Client: The target is a nucleoside 2-deoxyribosyltransferase domain-containing protein from Pleosporales: MSSSEASSRCTIHFPPERPKVTQPSVIAYGTIEPSSTDNWTTRLSASLSDLPVTILNPRCNAWDSTWNEDINFPPFKEQVDWEMDYADVADVIVFYFKPGTPCPVSLLELGMYVGIFKGKVVVCCPQGFNKKGNVDIVCTRFGVTMAEDLEKLNTVVRGRLEKLLGNT

The starting design is a 64-residue minibinder: SFFDALEPELRREAAKTMNPLEYNYFISYYRAKVAEIKAAGLANDPAAIDQLKRDLAYLARKIT

Predicted complex (target, then binder):
Amino acid sequence: MSSSEASSRCTIHFPPERPKVTQPSVIAYGTIEPSSTDNWTTRLSASLSDLPVTILNPRCNAWDSTWNEDINFPPFKEQVDWEMDYADVADVIVFYFKPGTPCPVSLLELGMYVGIFKGKVVVCCPQGFNKKGNVDIVCTRFGVTMAEDLEKLNTVVRGRLEKLLGNT
Amino acid sequence: SFFDALEPELRREAAKTMNPLEYNYFISYYRAKVAEIKAAGLANDPAAIDQLKRDLAYLARKIT
């Protein structure tokens, strides 16, 4: 039994943490759900917990209602920089667009990441999302894998991470 | 209760800046959070209330 086995466990990180990512990794963007203990990202994380992978979740628990959303305000810039920096680091980039929820920032991120990080992006955008038409067309144009529901999304993500683990 | 006073204020402020989709989701989110806080027995916990305010600000930033 060696101490190196402890470093091959499933890990999850949130801003402002800036881990050195040494395992196959996934970052999750999209709809923000109210429960901090039972949401689509906690269920994704649970579905991966037996794998030596790193999960990056941009949810910011320390957000301050007085923050200026301005490039010149360091805490806001750091949150946005964290999101972009770890999209670059991650091997898999996930979006979930839940019907009935507005996602303007996630739509901006989708547009950016499908162009920059080709091959990394997986999208779940069920029927009923208000911008599904745009999402479908963009994803089709860029060859993005789409999953029709969260169970299928989780399966696709797991499969990609397992393939990366097999390559190492 | 604190939540009884807070919700009308949130509705008034949200109505000033949010479209119907944003407004409806923001308010449903608030109500779900309050239900979770109450179920955890934290309705009078200042830290839980402070975290609720932070979560609402974060949500509003991401949905508008």
């Amino acid at each position: 039994m060696s101490s190196s086995e402890a470093s091959s466990r499933c890990t999850i990180h949130f801003p402002p943490e800036r881990p050195k990512v040494t395992q196959p990794s996934v970052i999750a963007y999209g709809t923000i759900e109210p429960s901090s203990t039972d949401n689509w990202t906690t269920r994704l994380s649970a579905s991966l917990s037996d794998l030596p992978v790193t999960i990056l979740n941009p949810r910011c628990n320390a957000w301050d209602s007085t923050w200026n959303e301005d490039i010149n305000f360091p805490p806001f810039k750091e949150q946005v920089d964290w999101e972009m920096d770890y999209a670059d680091v991650a091997d898999v980039i996930v979006f979930y667009f839940k019907p009935g929820t507005p996602c303007p920032v996630s739509l901006l991120e989708l547009g950016m990441y499908v162009g920059i990080f080709k091959g990394k992006v997986v999208v779940c955008c069920p029927q009923g999302f208000n911008k599904k038409g745009n999402v479908d067309i963009v994803c089709t144009r860029f060859g993005v894998t789409m999953a029709e529901d969260l169970e299928k999304l989780n399966t696709v993500v797991r499969g990609r991470l397992e393939k990366l683990l097999g390559n190492t | 209760s604190f939540f009884d006073a807070l919700e009308p204020e949130l509705r008034r402020e949200a109505a000033k800046t949010m479209n119907p989709l944003e407004y409806n989701y923001f308010i449903s989110y608030y109500r779900a959070k309050v239900a979770e806080i109450k179920a955890a027995g934290l309705a009078n916990d200042p830290a839980a209330i402070d975290q609720l305010k932070r979560d609402l600000a974060y949500l509003a930033r991401k949905i508008t």

Where do they meet?

Consultant: The binder's second and third helices lie against a site made largely of target loops, around Ile32 to Ser35, Pro58 to Glu69 and Gly100 to Pro102, with helical residues such as Glu83 and Val105 alongside. All structures and effects on binding here are computed, with nothing measured in a laboratory.

Client: Taking that design as the baseline, what about serine in place of the binder's Ala32 and arginine in place of its Tyr58?

Consultant: The pair is predicted to destabilize the complex severely, leaving no reliable pose. Ala32 rests on target Pro34, while Tyr58, in the third helix, packs against target Ile32, Arg59, Cys60 and Trp63 and hydrogen-bonds to the Pro58 backbone. Arginine may suit that partly nonpolar pocket poorly, though either substitution could contribute.

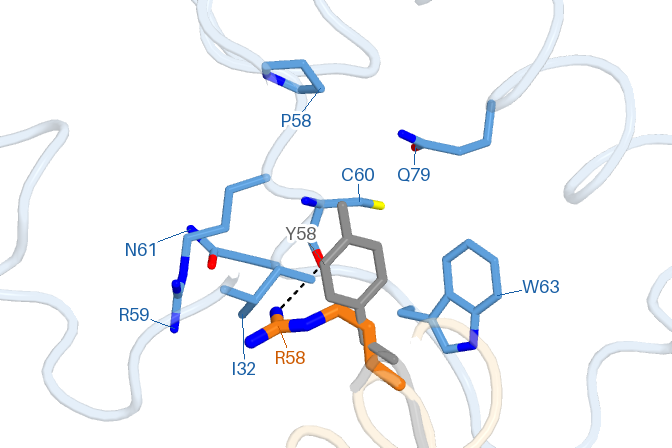
Arginine in place of Tyr58 near target Ile32, Arg59 and Trp63, with the old side chain gray, the new orange and target residues blue. Here and below, any dashes link polar atoms that lie close in one sampled model; the text counts only contacts that most of the models share.

Client: And leucine in place of Tyr58, with aspartate in place of Arg61?

Consultant: Expect a far weaker binder, with no dependable placement. Leucine lacks the broad ring, and aspartate brings negative charge to where Arg61 touches target Trp63 and the acidic Glu69.

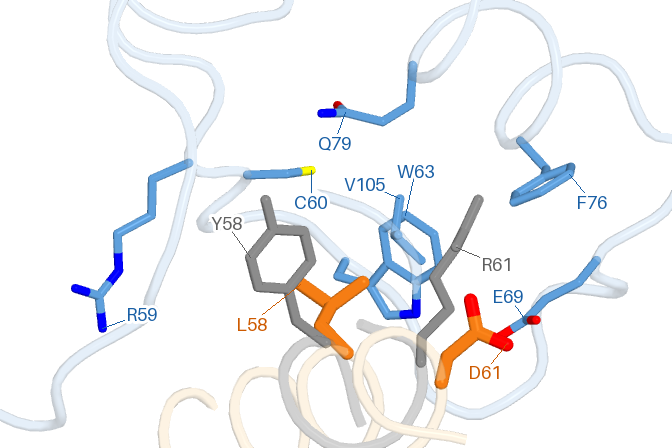
Leucine in place of Tyr58 and aspartate in place of Arg61, overlaid on the earlier pose near target Cys60, Trp63 and Glu69.

Client: In the second helix, what about glutamine in place of Glu22 and lysine in place of Tyr29?

Consultant: Together they are predicted to destabilize the complex greatly, and the pose becomes uncertain. Glu22 touches target Pro102; Tyr29 covers target Ile32, Glu33 and Pro34 and hydrogen-bonds to Arg59. Lysine near that arginine is a plausible problem, but this step cannot isolate it.

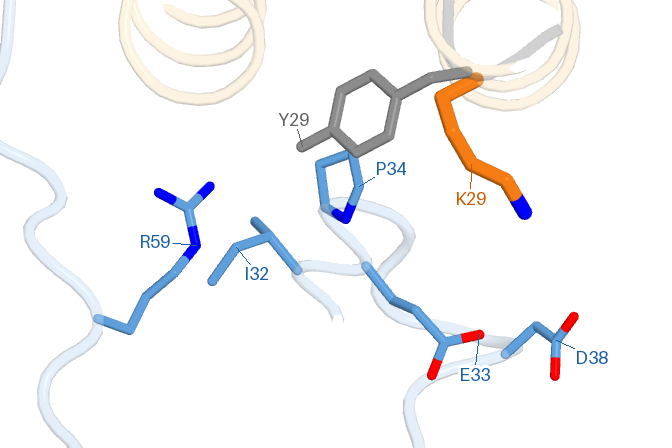
Lysine in place of Tyr29, beside target Ile32, Glu33, Pro34 and Arg59.

Client: Threonine in place of Leu21, plus valine in place of Tyr58?

Consultant: A much weaker binder is expected, with no convincing pose. Leu21 lies against target Gly100, Pro102 and Asn130, so shortening both side chains probably thins the packing on two separate patches.

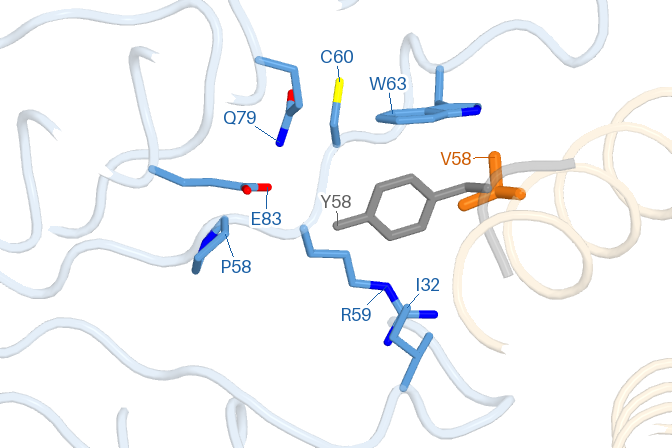
Valine in place of Tyr58, near target Ile32, Arg59, Cys60 and Trp63.

Client: What does proline in place of Ile63 do?

Consultant: It is predicted to destabilize the complex sharply, leaving the binder's position unresolved. Ile63 packs against target Pro102. Proline cannot donate a backbone hydrogen bond and may distort the end of the third helix.

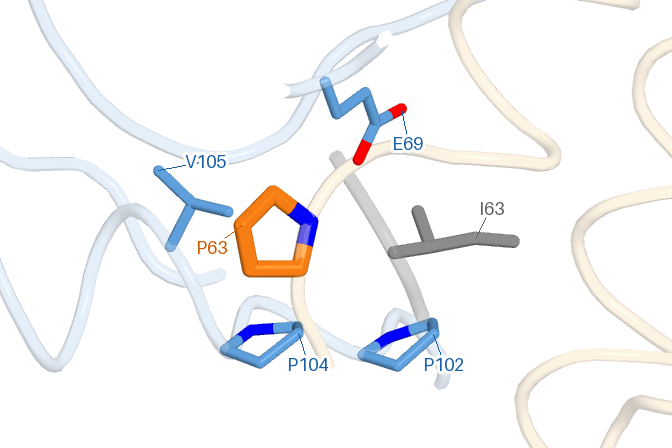
Proline in place of Ile63, overlaid on the earlier pose near target Pro102 and Val105.

Client: How about tyrosine in place of Arg54?

Consultant: Predicted stability is about unchanged, so the baseline stays. Arg54 hydrogen-bonds to the backbone of target Ala62 and Trp63, packs on Trp63 and forms a salt bridge with Asp64. Tyrosine only leans on Ala62, but the binder's Ala57 gains contact with Trp63, perhaps compensating.

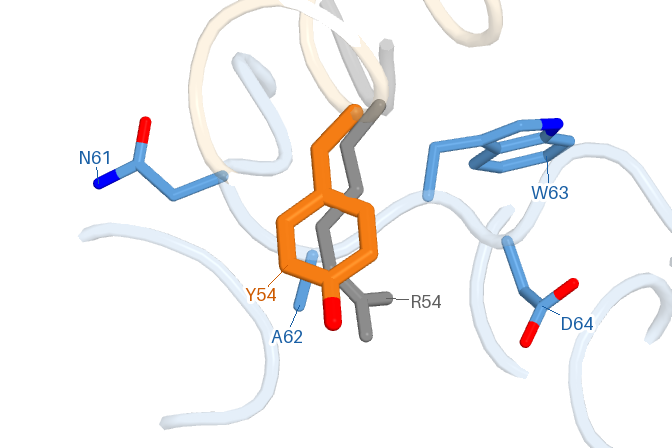
Tyrosine in place of Arg54, beside target Ala62, Trp63 and Asp64.

Client: Threonine in place of Arg61?

Consultant: This is predicted to stabilize the complex and becomes the baseline. Threonine keeps the packing against target Trp63 and Glu69 and adds a hydrogen bond to Glu69, which may explain the gain.

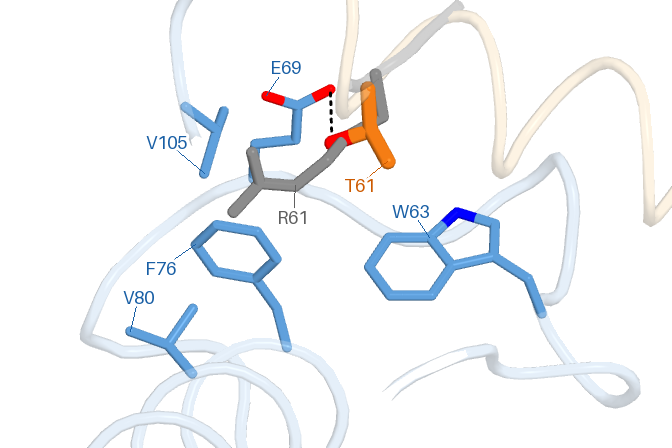
Threonine in place of Arg61, near target Trp63 and Glu69.

Client: What about lysine in place of Tyr58?

Consultant: That variant is expected to be a far weaker binder, without a trustworthy pose. A flexible, charged chain probably cannot replace the ring's packing beside target Ile32, Trp63 and the positive Arg59.

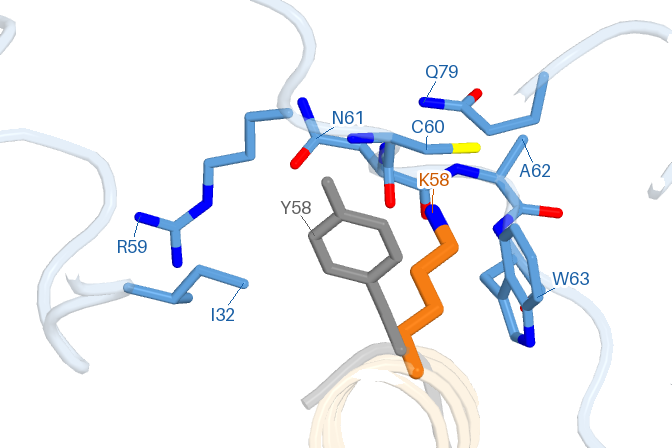
Lysine in place of Tyr58, overlaid on the earlier pose near target Ile32, Arg59 and Trp63.

Client: Alanine in place of Glu22, together with glutamate in place of Tyr25?

Consultant: The prediction is that they destabilize the complex. Alanine only grazes target Pro102. Glutamate still touches target Thr101 and Pro102 but loses the tyrosine's hydrogen bond to the Ile32 backbone. Either loss could matter.

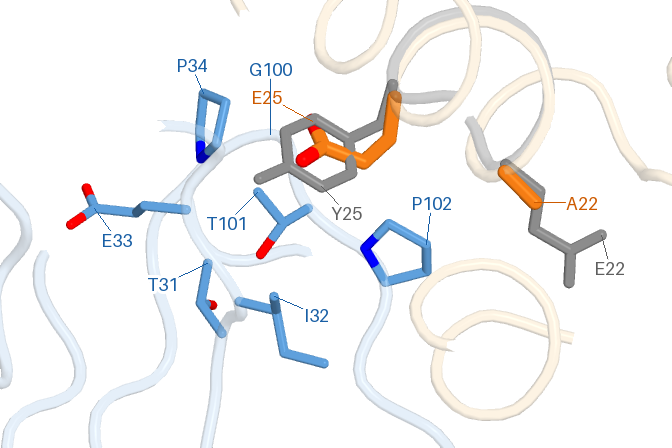
Alanine in place of Glu22 and glutamate in place of Tyr25, near target Ile32, Thr101 and Pro102.

Client: And glutamine in place of Tyr58?

Consultant: It is predicted to destabilize the complex heavily, and no clear pose emerges. Glutamine is neutral and can hydrogen-bond, which suggests that the missing aromatic surface is the trouble.

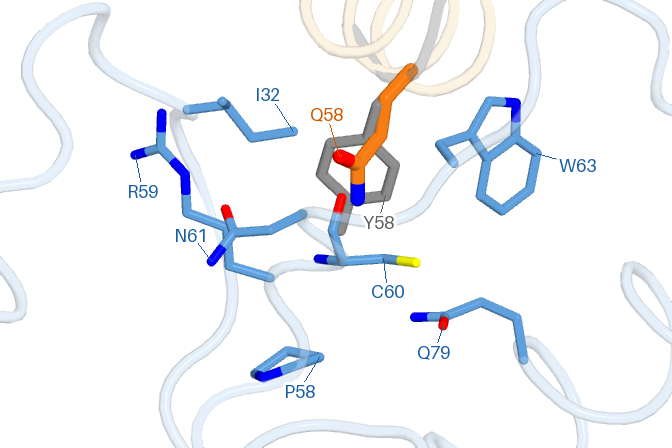
Glutamine in place of Tyr58, overlaid on the earlier pose near target Ile32, Cys60 and Trp63.

Client: Phenylalanine in place of Tyr29, with tyrosine in place of Lys53?

Consultant: This is expected to be a stronger binder, and both substitutions enter the baseline. Phenylalanine keeps the packing on target Ile32, Glu33 and Pro34 without the hydrogen bond to Arg59. Lys53 only brushes target Ser65, and its replacement makes no lasting contact. The contacts don't explain the gain, but the hydroxyl at 29 appears dispensable.

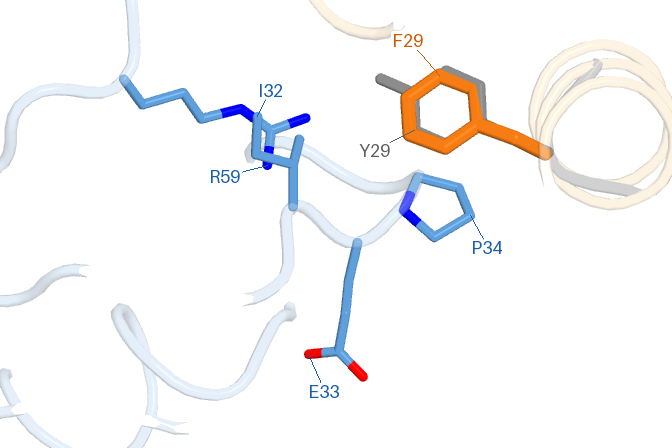
Phenylalanine in place of Tyr29, beside target Ile32, Glu33, Pro34 and Arg59.

Client: Leucine in place of Glu22?

Consultant: A weaker binder is expected. Both side chains pack against target Pro102, so the contacts offer no clear reason.

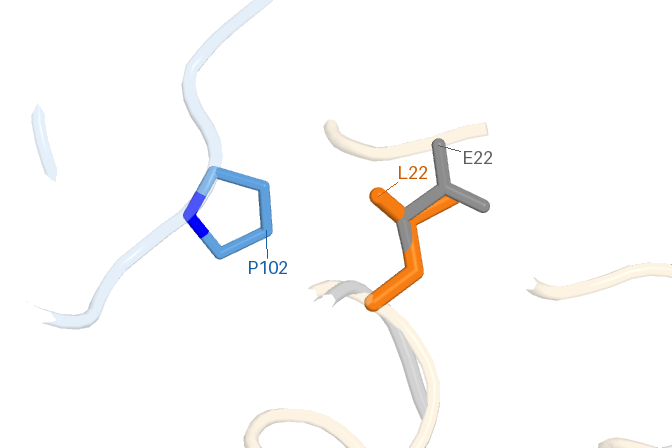
Leucine in place of Glu22, next to target Pro102.

Client: What about arginine in place of Pro8 and tyrosine in place of Thr61?

Consultant: They are predicted to stabilize the complex, and both join the baseline. Position 8, in the first helix, makes no steady target contact either way. Tyr61 gives up the hydrogen bond to target Glu69 but extends its packing from Trp63 and Glu69 to Phe76 and Val105. The binder's Arg54 regains its Asp64 salt bridge, while its Tyr58 loses the Pro58 hydrogen bond and its Lys62 lets go of Glu83 and Val105. Wider nonpolar packing may outweigh those losses, though Arg8 could contribute.

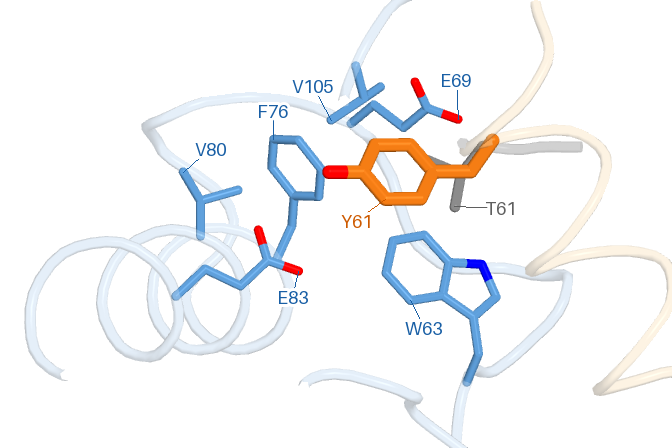
Tyrosine in place of Thr61, among target Trp63, Glu69, Phe76 and Val105.

Client: Lysine in place of Arg54?

Consultant: Binding is expected to be about as strong, and the baseline keeps arginine. Lysine packs against target Ala62 and Trp63 without the backbone hydrogen bonds or Asp64 salt bridge, so those seem to add little overall.

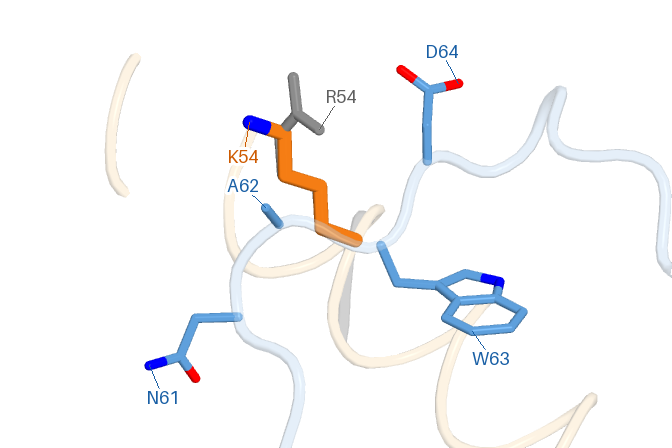
Lysine in place of Arg54, beside target Ala62, Trp63 and Asp64.

Client: Glutamate in place of Ser28, and arginine in place of Tyr61?

Consultant: This step is predicted to destabilize the complex. Position 28 has no steady target contact before or after. Arginine keeps target Trp63 and Glu69 and forms a salt bridge with Glu83, but misses Phe76 and Val105. The binder's Lys62 returns to Val105, apparently without making up the difference.

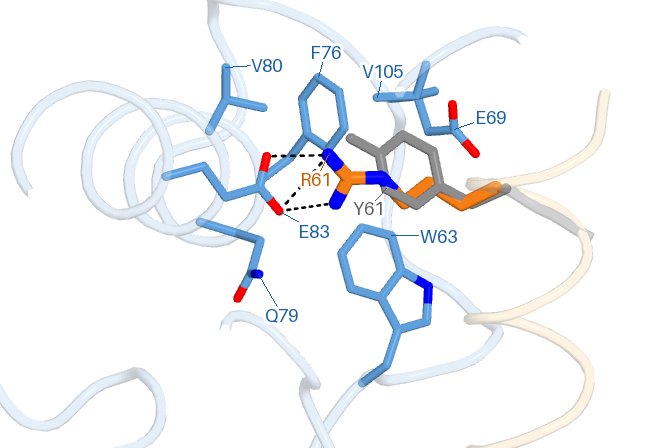
Arginine in place of Tyr61, near target Trp63, Glu69, Phe76 and Glu83.

Client: Serine in place of Gln51, with glutamine in place of Tyr58?

Consultant: The result is expected to be a much weaker binder. Serine drops Gln51's hydrogen bond to the target's Asn61 backbone. Glutamine at 58 touches target Ile32, Cys60 and Trp63 and hydrogen-bonds to the Pro58 and Cys60 backbone, but loses Arg59. The binder's Arg54 trades its bonds to Ala62, Trp63 and Asp64 for one to Asn61. New hydrogen bonds seem a poor replacement for the ring.

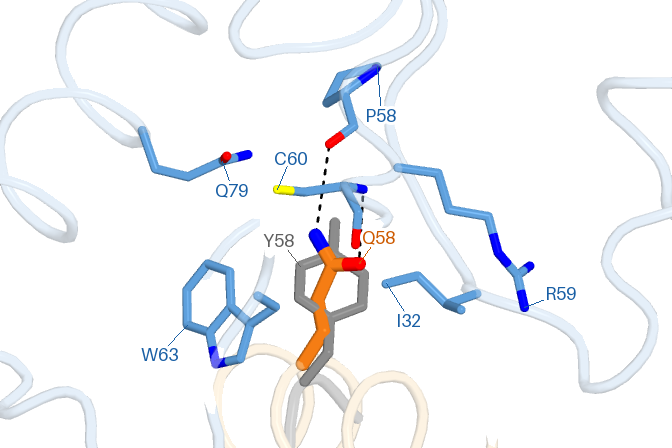
Glutamine in place of Tyr58, near target Ile32, Pro58, Cys60 and Trp63.

Client: And glutamine in place of Leu21, with serine in place of Gln51?

Consultant: These are predicted to destabilize the complex. Glutamine keeps target Pro102 but loses Gly100 and Asn130, and serine again misses Asn61. The binder's Arg54 loses its bonds to Trp63 and Asp64, while its Lys62 picks up Val105. Neither substitution can be blamed alone.

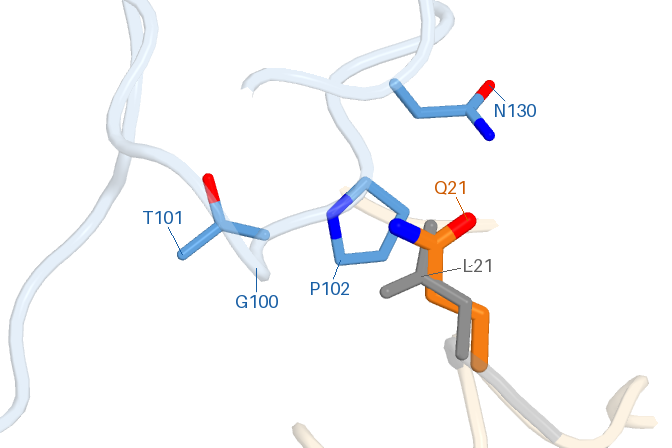
Glutamine in place of Leu21, near target Gly100, Pro102 and Asn130.

Client: Aspartate in place of Ser1 and proline in place of Ala43?

Consultant: Predicted stability is essentially the same, so neither is kept. Both sit in binder loops, with no persistent target contact before or after.

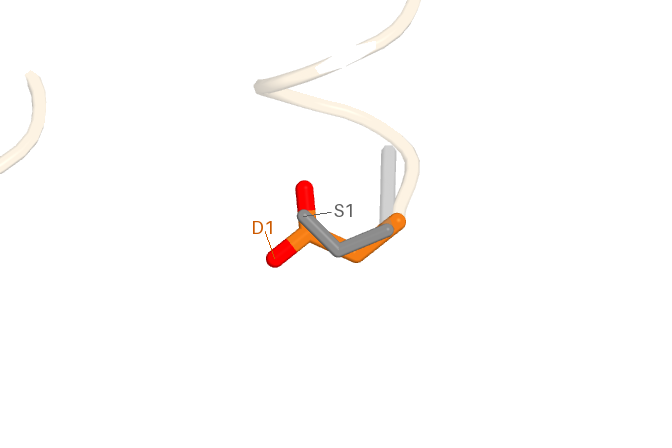
Aspartate in place of Ser1, with no target residue close enough to draw.

Client: Isoleucine in place of Tyr61?

Consultant: It is expected to be a weaker binder. Isoleucine touches target Trp63 and Glu69 but not Phe76 or Val105. The binder's Tyr58 and Lys62 recover their earlier contacts, while its Arg54 loses the Asp64 salt bridge. This lone substitution suggests that the tyrosine's reach matters.

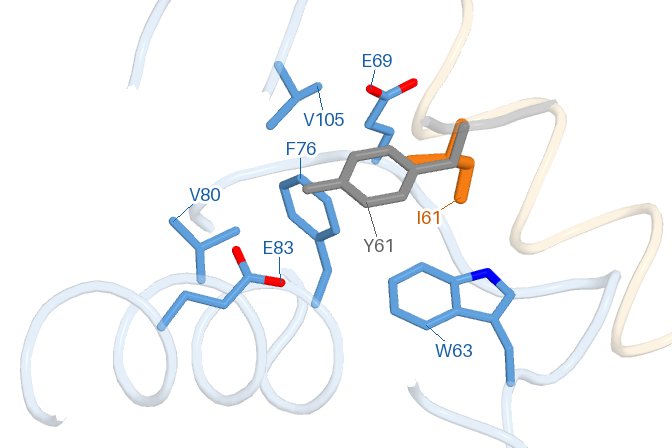
Isoleucine in place of Tyr61, near target Trp63, Glu69, Phe76 and Val105.

Client: Which design comes out best overall?

Consultant: The one carrying Arg8, Phe29, Tyr53 and Tyr61, expected to be a far stronger binder than the start, with a confidently modelled interface: SFFDALERELRREAAKTMNPLEYNYFISFYRAKVAEIKAAGLANDPAAIDQLYRDLAYLAYKIT

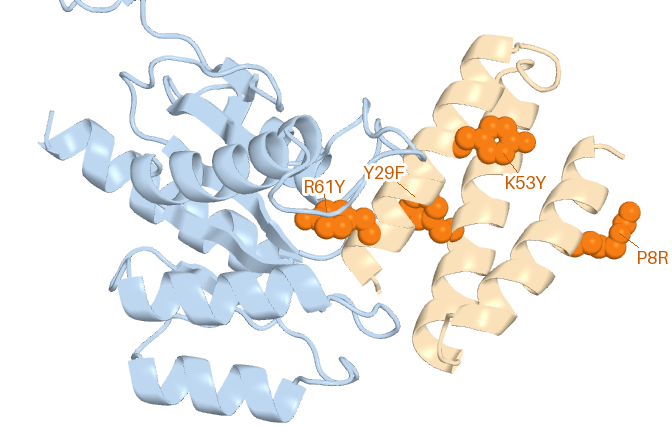
The final complex, with the target pale blue, the binder pale orange and side chains that differ from the start as orange spheres.

Client: So what does this target want from a binder?

Consultant: The predictions favor aromatic packing: binder Tyr58 between target Ile32 and Trp63, Tyr61 reaching target Phe76 and Val105, and a ring at 29 over target Ile32 to Pro34. Around target Pro102, they favor keeping the binder's Leu21, Glu22, Tyr25 and Ile63, although positions 21 and 25, like 29 and 51, change only in paired substitutions. Binder position 54 tolerates arginine, lysine or tyrosine. They argue against proline at 63, leucine at 22 and, most consistently, giving up the ring at 58, even for extra hydrogen bonds.